Stepwise mutation of a three-helix minibinder against the ACR protein of Thermaceae

The target is ACR, a protein from Thermaceae, and the sequence used here may be one domain of it. The site poses a mixed chemical problem. Much of it is a loop surface of proline, alanine, glycine and valine, which offers small greasy patches but few side chains that can hydrogen-bond. Its exposed backbone can still form hydrogen bonds, and a strand at one edge carries an acidic residue. A binder therefore has to cover shallow nonpolar ground while satisfying a few polar groups. No experiment stands behind what follows: the structures and the effects on binding are all computed by a model.

Target sequence: MRPLALFLLGLFALAQGVSFPKSTLYVEGGGKRYPLRVEVADTPERQAQGLMFRKALGEDEGMVFLFPAPTAGGFWMKNTLIPLSIAFFDRQGVILRILDMEPCKADPCPVYYPGVVYQGALEVNRGWFARRGLTPGARVGGEALKLWPR

Starting binder, 74 residues: MVEEELKKIFEKQGYPIPPNLGGLTRDEFIKIFENALERAIKRGDSEETKEFYREMIDAAKKHPDFAEALKKFQ

Backbone model:
């Protein structure tokens, strides 16, 4: 299991464990810009870890996933303990799909397929987009996107 | 094989192979990439981006066993 390997790695490599760059971004829609403080998952190792085992996120906190290629692949909630909303966006930052995802502590855990080609994803607390009236067509931008591989 | 054709399409663009493709049916894959191509055309995206989408669509349409091959990218 990936969590078991990360658990063992974390025990002996505290200074060298998986860490995430911290940055800022915003989501813009309806003429308003909503800032977030994010951790950035810009490598395969960071993307595989994601928000696993996190017990909470602050209201305006999240994780942004930045991929080096367009993909239609899904997101897995294995070992993710909190309910999330996820926005899938293209290389230009345009949000194409927003989904709600449920916590999952044990197999089988579903994989969520967005039904679009995307190159980034933004995970936030469940309902964060809905409470702000943000829908597909909104735009992700900001400092964090400078870390995009490629 | 389908797997090798997909690898060539990604490599042509300098892209790494993405994970978690294996839950899509052939028809789902085609529709998703056709929609991406349509959006790319309307927005005036690069020829490289449009060609990538066309090649992915063509690979899926050519191979009846495409869905089974996608499971190997999980």
């Amino acid at each position: 299991m990936r969590p078991l390997a990360l658990f063992l790695l974390g025990l002996f490599a505290l200074a060298q464990g998986v860490s995430f760059p911290k940055s800022t971004l915003y989501v813009e829609g309806g003429g308003k810009r909503y800032p977030l403080r994010v951790e950035v998952a810009d490598t395969p190792e960071r993307q595989a870890q994601g928000l696993m085992f996190r017990k909470a996120l602050g209201e305006d906190e999240g994780m942004v996933f930045l991929f080096p290629a367009p993909t239609a692949g899904g997101f897995w909630m294995k070992n993710t303990l909190i309910p999330l909303s996820i926005a899938f966006f293209d290389r230009q930052g345009v949000i194409l799909r927003i989904l709600d995802m449920e916590p999952c502590k044990a197999d089988p855990c579903p994989v969520y397929y967005p039904g679009v080609v995307y190159q980034g994803a933004l995970e936030v607390n469940r309902g964060w987009f809905a409470r702000r009236g943000l829908t597909p067509g909104a735009r992700v931008g900001g400092e964090a996107l400078k870390l995009w591989p490629r | 094989m389908v797997e090798e054709e997909l690898k060539k399409i990604f490599e042509k663009q300098g892209y790494p192979i993405p994970p978690n493709l294996g839950g899509l049916t052939r028809d789902e894959f085609i529709k998703i990439f056709e929609n991406a191509l349509e959006r790319a055309i309307k927005r005036g995206d690069s020829e490289e981006t449009k060609e990538f989408y066309r090649e992915m669509i063509d690979a899926a349409k050519k191979h009846p066993d495409f869905a089974e091959a996608l499971k190997k990218f999980q």

In the starting model, binder residues Y15, P16, P18, F52 and Y53 lie against the target loop P68 to T71, with Y53 also reaching target V117. Binder L24, I32, F33 and A36 cover target A72, Y113, G115, V116 and V117. Binder R43 forms a salt bridge with target D90 and a hydrogen bond to target Q92, while binder R39 rests on target L96. Binder N20 bonds to the backbone of target G74, and the backbones of binder G14 and G23 bond to target R150 and Y113. Each step below changes one or two binder residues in the running best, which at first is this starting design.

The first step combines the mutations Y15F and G23S, both in the loop after helix 1. Y15 touches target A69, P70 and R150, and the backbone of G23 hydrogen-bonds to target Y113. For Y15F with G23S, predicted binding to the target is lower, and the starting design remains the running best. F15 keeps A69 and P70 but loses R150, S23 keeps its backbone bond, and binder F10 gains contact with A69. Binder N20 also loses its backbone-to-backbone bond with target G74. Phenylalanine lacks the tyrosine hydroxyl, which may matter here, but the pair does not show which mutation is responsible.

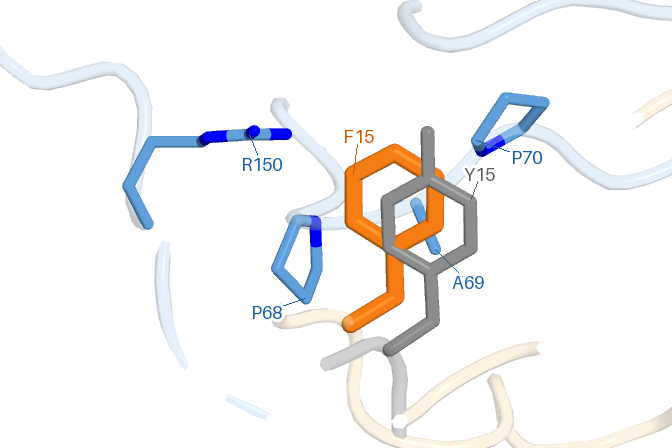
Close-up of Y15F, with the old side chain gray, the new one orange, and target residues P68, A69, P70 and R150 blue. In every panel, a dashed line is a polar contact in that particular model; the text follows the consensus of the predictions, so the two can differ.

The next step is P16E, again in the loop. P16 lies against target P68, so the mutation puts a charged, flexible side chain where a compact nonpolar one sat. Swap in P16E and the binder is predicted to bind just like the running best, which is left unchanged. E16 still touches P68, and binder F10 now reaches target A69. The nonpolar part of the glutamate side chain can probably stand in for proline against P68, leaving little net change.

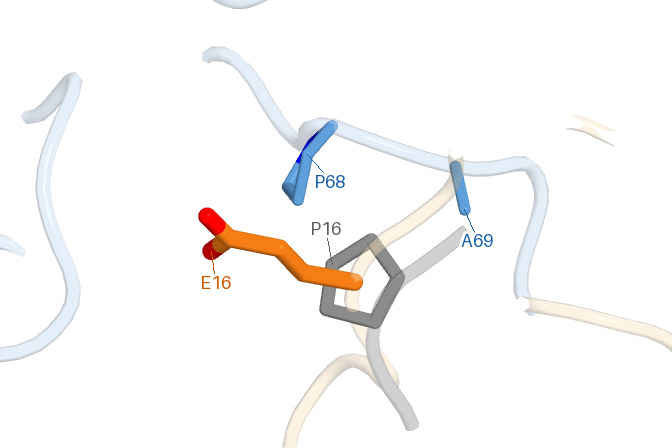
Close-up of P16E near target residues P68 and A69.

The third step pairs G14A with R39D. G14 gives a backbone hydrogen bond to target R150, and R39, on helix 2, rests on target L96. It seems that this pair, when placed in the running best, is strongly unfavorable to predicted binding, so it is dropped. Neither A14 nor D39 keeps a steady contact with the target. Binder Y15 leaves R150, and binder R43 loses both its salt bridge with target D90 and its packing against Q92. Aspartate has the same negative charge as D90, so repulsion at this edge is a likely contributor, although G14A may add to the loss.

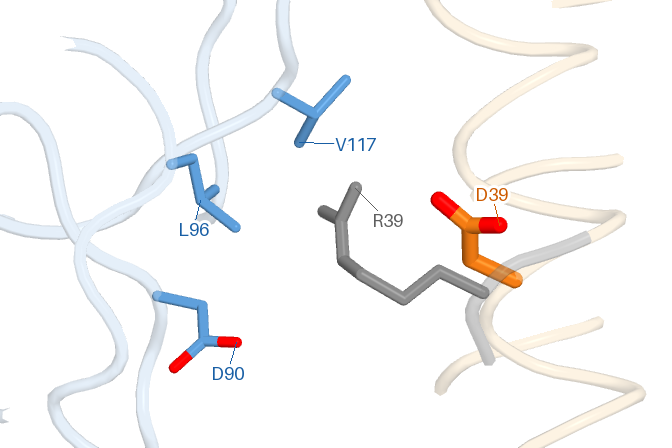
Close-up of R39D near target residues D90, L96 and V117.

I32L is tested alone in the following step. I32 sits on helix 2 and touches target G115 and V116. In silico, the I32L variant's affinity declines sharply relative to the running best, and isoleucine stays. L32 holds on to G115 but loses V116. The two side chains are equal in size and greasiness, so the difference probably lies in shape: leucine branches one carbon further out and seems to fit this spot less well.

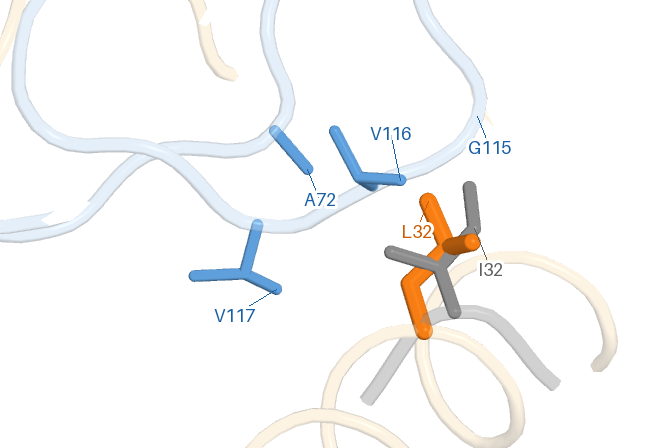
Close-up of I32L near target residues A72, G115, V116 and V117.

Next come R43N on helix 2 and Y53L on helix 3. R43 makes the salt bridge with target D90 and both bonds to and packs against Q92, while Y53 covers target P70 and V117. Predicted binding strength for the double variant seems lower than for the running best, which does not change. N43 is left with only marginal contact to D90 and Q92, and L53 is similarly loose against P70 and V117. Asparagine is short and uncharged, and leucine has no aromatic ring, so either mutation could plausibly cost binding; the step cannot divide the blame.

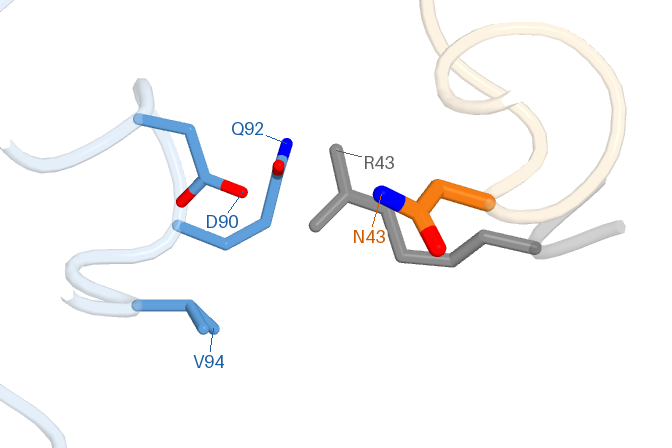
Close-up of R43N near target residues D90, Q92 and V94.

The loop is revisited with P16V and N20S together. P16 touches target P68, and N20 lies against target G74 and bonds to its backbone through both its own backbone and its side chain. For P16V with N20S, predicted binding to the target is much lower, and the pair is set aside. V16 has only a slight contact with target A69, S20 only a slight one with G73, and the backbone of binder G23 loses its bond to target Y113. Serine is shorter than asparagine and may not reach as far, but the valine changes at the same time, so the cause stays open.

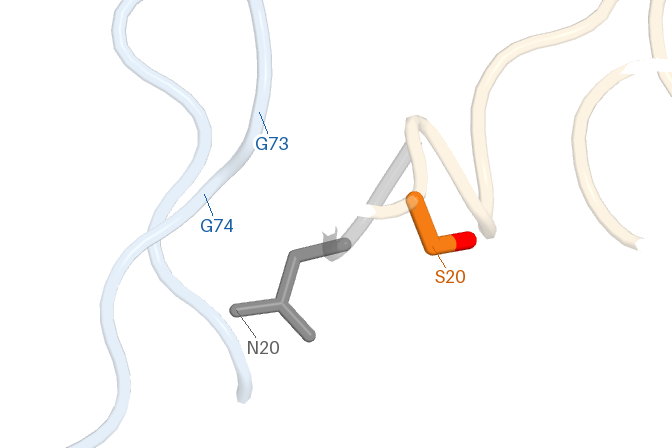
Close-up of N20S near target residues G73 and G74.

Q13W, at the end of helix 1, replaces a residue that only grazes target R150. Swap in Q13W and the binder is predicted to end up level with the running best, so nothing is carried forward. W13 makes no steady contact with the target, and binder Y15 loses its contact with R150. A large aromatic side chain probably gains little where it has no target surface to cover. The steady result also suggests that the contact between Y15 and R150 is worth little by itself.

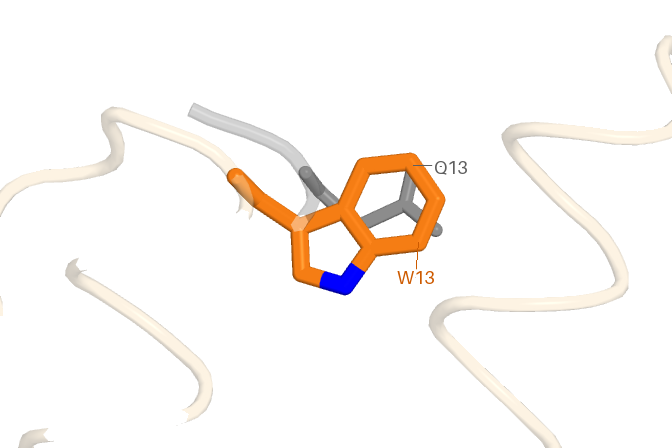
Close-up of Q13W, with no target residue near enough to be drawn.

The next step joins P19S in the loop with F33W on helix 2. P19 makes only slight contact with target G73, whereas F33 lies against target A72 and V117. It seems that this pair, when placed in the running best, is favorable to predicted binding, and the design with S19 and W33 becomes the new running best. W33 keeps A72 and V117 and adds P70 and T71, while S19 has no steady contact. Binder F10 gains A69, and the backbone of N20 now bonds to target T71. Some contacts are lost: P18 leaves T71, N20 gives up its backbone-to-backbone bond with G74, and G23 its bond to Y113. The larger aromatic surface of tryptophan is the likeliest source of the gain, though P19S is not tested separately.

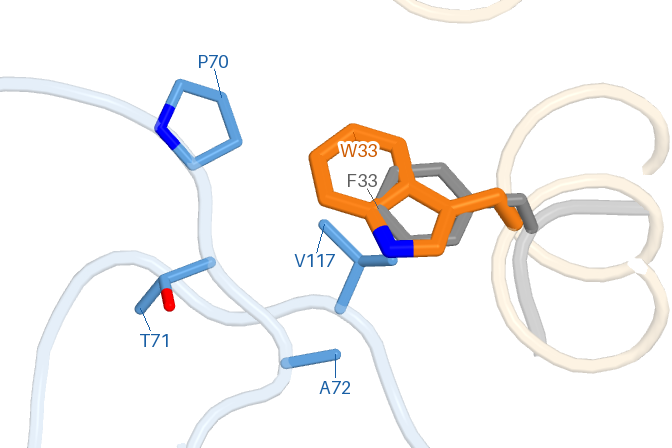
Close-up of F33W near target residues P70, T71, A72 and V117.

N20S now returns alone, in the new background. Here the backbone of N20 bonds to target T71, and its side chain lies against G73 and bonds to the backbone of G74. In silico, the N20S variant's affinity is on par with the running best, and N20 is retained. S20 has no steady contact with the target, and the backbone of binder G14 loses its bond to R150. The contacts do not explain why so much can be lost at no predicted cost; perhaps the bonds made by N20 are weak ones in this background.

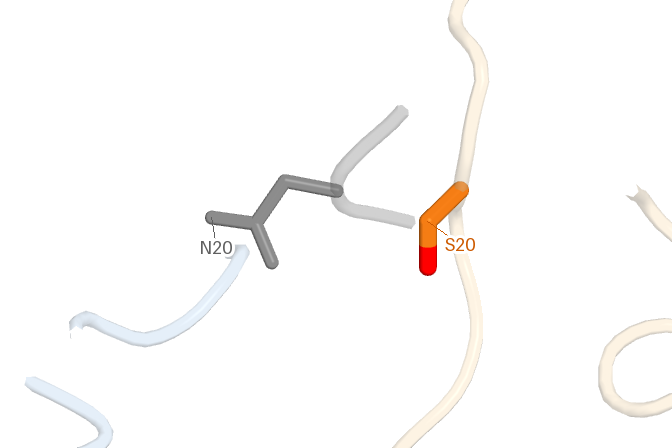
Close-up of N20S, with the old binder laid onto the new pose and no target residue near enough to be drawn.

At position 32, the next mutation is I32V. I32 still touches target G115 and V116, and valine is the same kind of side chain with one carbon fewer. Predicted binding strength for the I32V variant seems level with that of the running best, which therefore keeps I32. V32 touches the same two target residues. Valine shares isoleucine's branch next to the backbone, which probably lets it fill the site in much the same way despite being smaller.

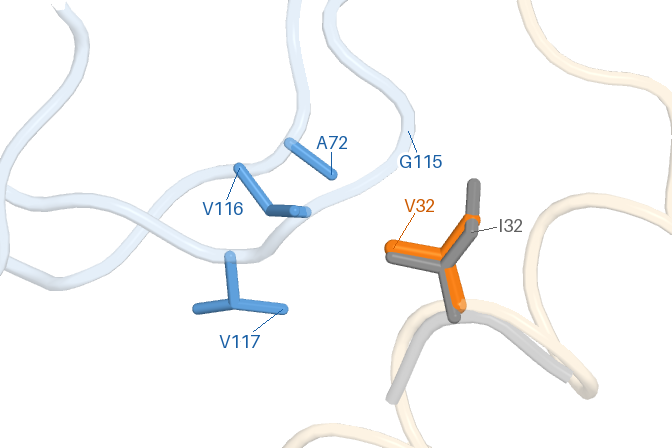
Close-up of I32V near target residues A72, G115, V116 and V117.

P16E is then tried a second time, now beside S19 and W33. As before, P16 rests on target P68. For P16E, predicted binding to the target is higher this time, and E16 joins the running best. E16 itself still touches only P68. The new contacts belong to its neighbors: binder P18 now meets target A69 and T71, and N20 meets F67. The benefit therefore probably comes through a better-settled loop rather than through a new contact made by the glutamate, and it depends on the background, since the same mutation made no difference in the starting design.

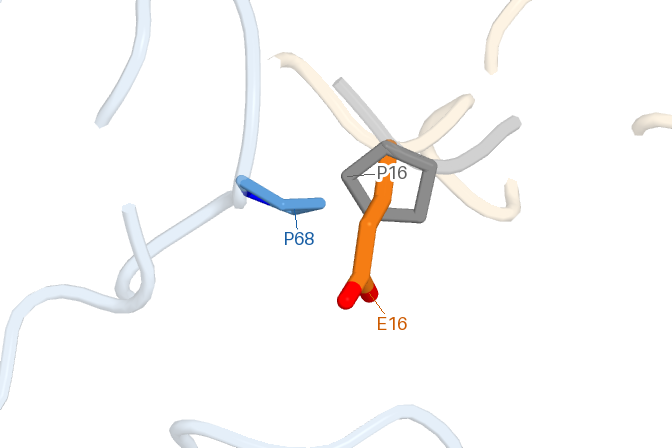
Close-up of P16E near target residue P68.

The step after that pairs N20Q with I32T. In this running best, N20 lies against target F67 and G73, its backbone bonds to T71, and it also hydrogen-bonds to T71 and Y118. I32 covers G115 and V116. Swap in both mutations and the binder is predicted to end up a much weaker one, so neither is kept. Q20 retains only a slight contact with G74, whereas T32 still touches G115 and V116. Binder P18 loses A69 and T71, and L24 loses A72. The longer glutamine may not fit where asparagine does, and threonine is more polar than isoleucine; the two effects are not separated.

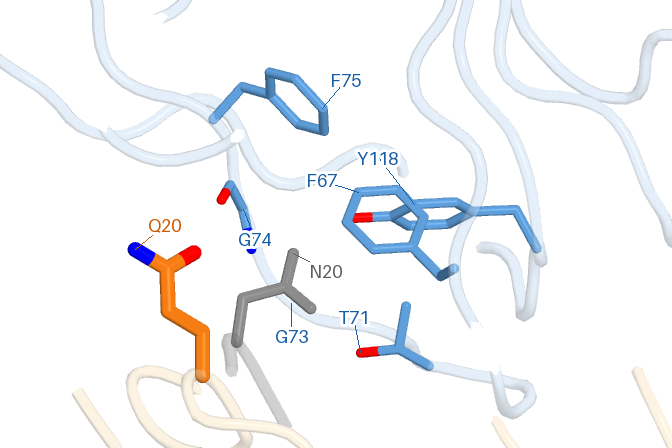
Close-up of N20Q near target residues F67, T71, G73, G74, F75 and Y118.

L24G follows as a single mutation. L24, in the loop before helix 2, covers target A72 and Y113. It seems that L24G, when placed in the running best, is unfavorable to predicted binding, and leucine remains. G24 has no steady contact with the target. Binder L21 gains a backbone-to-backbone bond with A72, and R43 packs against Q92, but E16 loses P68 and P18 loses both A69 and T71. Glycine has no side chain with which to cover the nonpolar surface, which likely accounts for much of the drop.

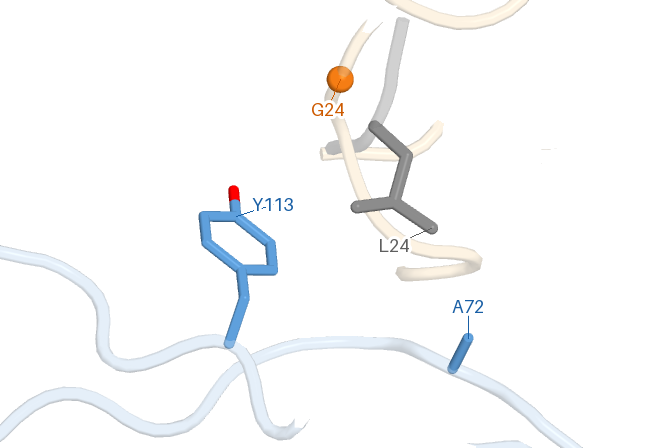
Close-up of L24G near target residues A72 and Y113.

R43Q and F52V are tested together next. R43 makes the salt bridge with target D90 and a hydrogen bond to Q92, and F52, on helix 3, lies against target P70. In silico, the double variant's affinity declines steeply relative to the running best, which stands. Q43 has only marginal contact with D90 and Q92, and V52 has no steady contact at all. N20 gains a backbone-to-backbone bond with G73 but loses F67. Glutamine is polar but uncharged, so it cannot form the salt bridge, and valine is much smaller than phenylalanine. Both losses probably count, in unknown shares.

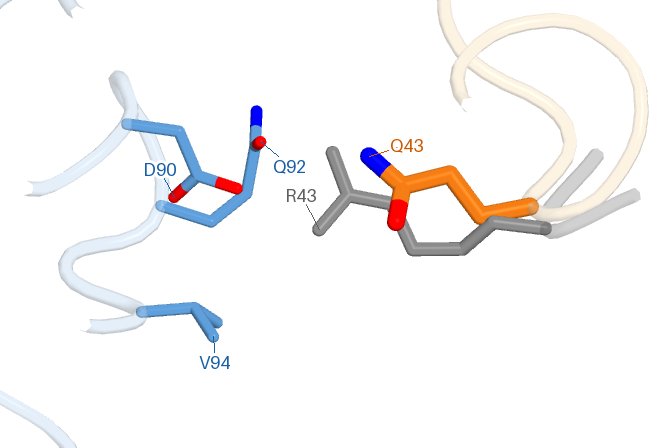
Close-up of R43Q near target residues D90, Q92 and V94.

Position 24 is changed again, this time with L24I. L24 still covers target A72 and Y113, and isoleucine matches it in size and greasiness. Predicted binding strength for the L24I variant seems lower than for the running best, and leucine again stays. I24 keeps Y113 but loses A72, and binder N20 loses its contact with F67. As the two side chains differ mainly in where they branch, shape is the likely reason.

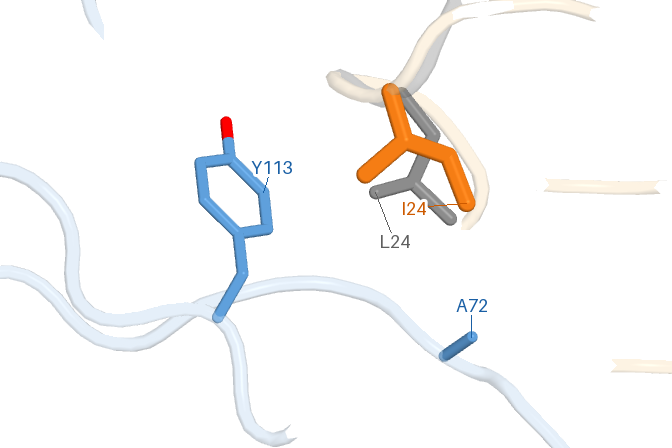
Close-up of L24I near target residues A72 and Y113.

W33L examines the helix 2 tryptophan by itself. W33 now lies against target P70, T71 and V117. For W33L, predicted binding to the target is far lower, and W33 is retained. L33 makes only slight contact with V117, and binder Y53 loses P70. Binder F29 picks up A72 and I32 picks up V117, but these gains do not make up the difference. Leucine is nonpolar too, so greasiness alone seems insufficient here; the size and aromatic face of tryptophan probably matter.

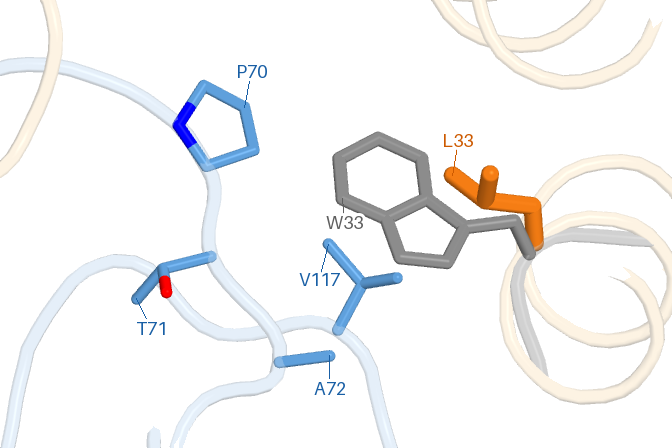
Close-up of W33L near target residues P70, T71, A72 and V117.

The next step places arginine at two of the aromatic positions, with Y15R and W33R. Y15 touches target A69 and P70, and W33 covers P70, T71 and V117. Swap in both and the binder is predicted to be far weaker than the running best, so the pair is rejected. The model does not settle on a reliable placement for this variant, and no new contacts can be read from it. Putting two positive charges in place of aromatic rings on a nonpolar surface is a likely reason, though the step does not show how much each contributes.

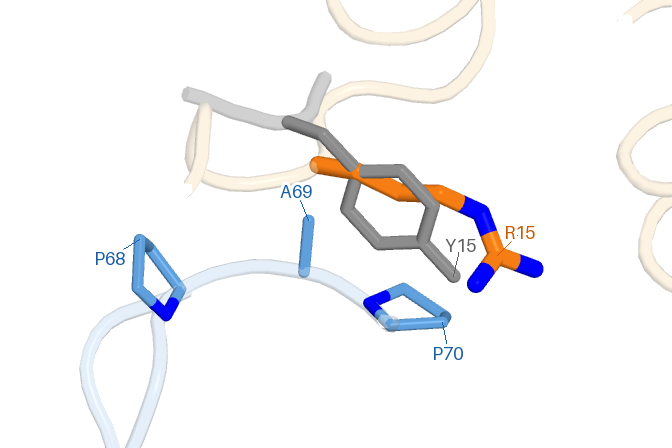
Close-up of Y15R, with the variant laid onto the earlier design's pose near target residues P68, A69 and P70.

D45N lies just past the end of helix 2, in a loop. D45 has no steady contact with the target, and the mutation removes its negative charge while barely changing its size. It seems that D45N, when placed in the running best, is strongly unfavorable to predicted binding, and D45 stays. N45 makes no steady contact either, and no other contact changes. The interface therefore does not explain the result. An effect on the binder's own fold is possible, but nothing here tests it.

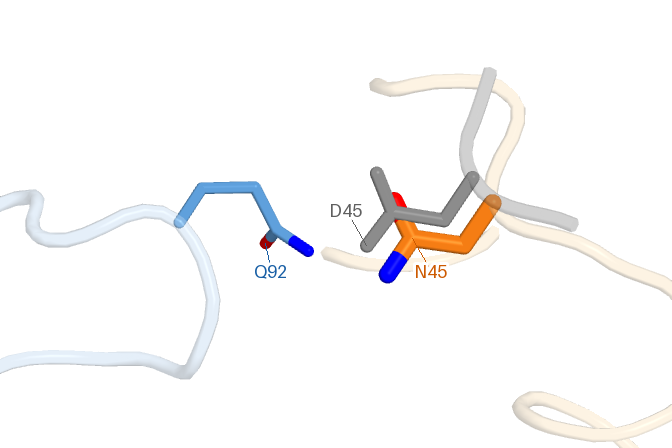
Close-up of D45N near target residue Q92.

The last step combines P18I in the loop with F52L on helix 3. P18 touches target A69 and T71, and F52 lies against target P70. In silico, the double variant's affinity declines by a large margin relative to the running best, which is unchanged. I18 keeps T71 but exchanges A69 for P68, and L52 still reaches P70. Binder Y15 gains P68, while E16 loses P68 and N20 loses F67. The loop contacts seem to be disturbed, and leucine lacks the aromatic ring of phenylalanine, but neither mutation can be singled out.

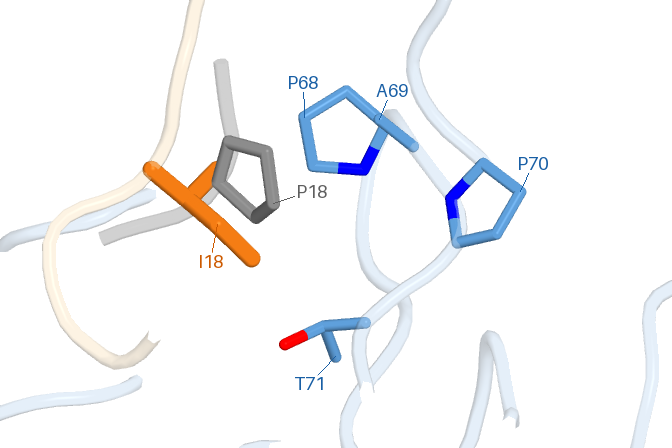
Close-up of P18I near target residues P68, A69, P70 and T71.

The overall best is thus the design with P16E, P19S and F33W. Its binding is predicted to be far stronger than that of the starting design, and the model is confident of its interface. Alongside the contacts already described, binder R39 now forms a salt bridge with target D90, as R43 does.

Final binder: MVEEELKKIFEKQGYEIPSNLGGLTRDEFIKIWENALERAIKRGDSEETKEFYREMIDAAKKHPDFAEALKKFQ

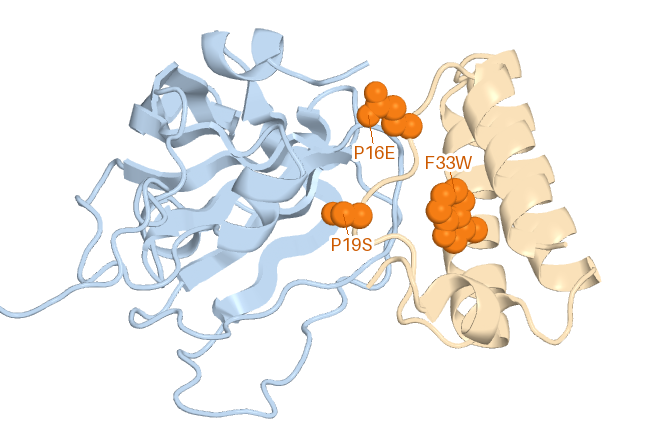
The whole final complex, with the target pale blue, the binder pale orange, and the side chains that differ from the start shown as orange spheres.

Taken together, the predictions favor a binder that covers this target's proline, alanine and valine surface with well-shaped nonpolar side chains and keeps positive charge for its acidic edge. Position 33 has the clearest preference, for a large aromatic: tryptophan is part of a favorable pair, and leucine in its place is much worse. Position 32 favors isoleucine or valine over leucine, while threonine is tested only beside another mutation. Position 24 favors leucine over both glycine and isoleucine.

Around target D90, the predictions favor arginine at binder positions 39 and 43, and an acidic residue at 39 is best avoided. Every test of these positions includes a second mutation, so the size of each effect is uncertain. The same caution applies to the aromatics at 15, 52 and 53, where every replacement comes in a pair that is predicted to bind less well.

In the loop, glutamate at 16 helps only in the later background, so a neutral mutation may deserve a second test once its surroundings change. Asparagine at 20 makes many contacts, yet serine alone is predicted to do as well, a reminder that a count of contacts is not a measure of affinity. D45 teaches the converse: a residue that does not touch the target can still matter to the prediction, and is best left alone unless there is a reason to change it.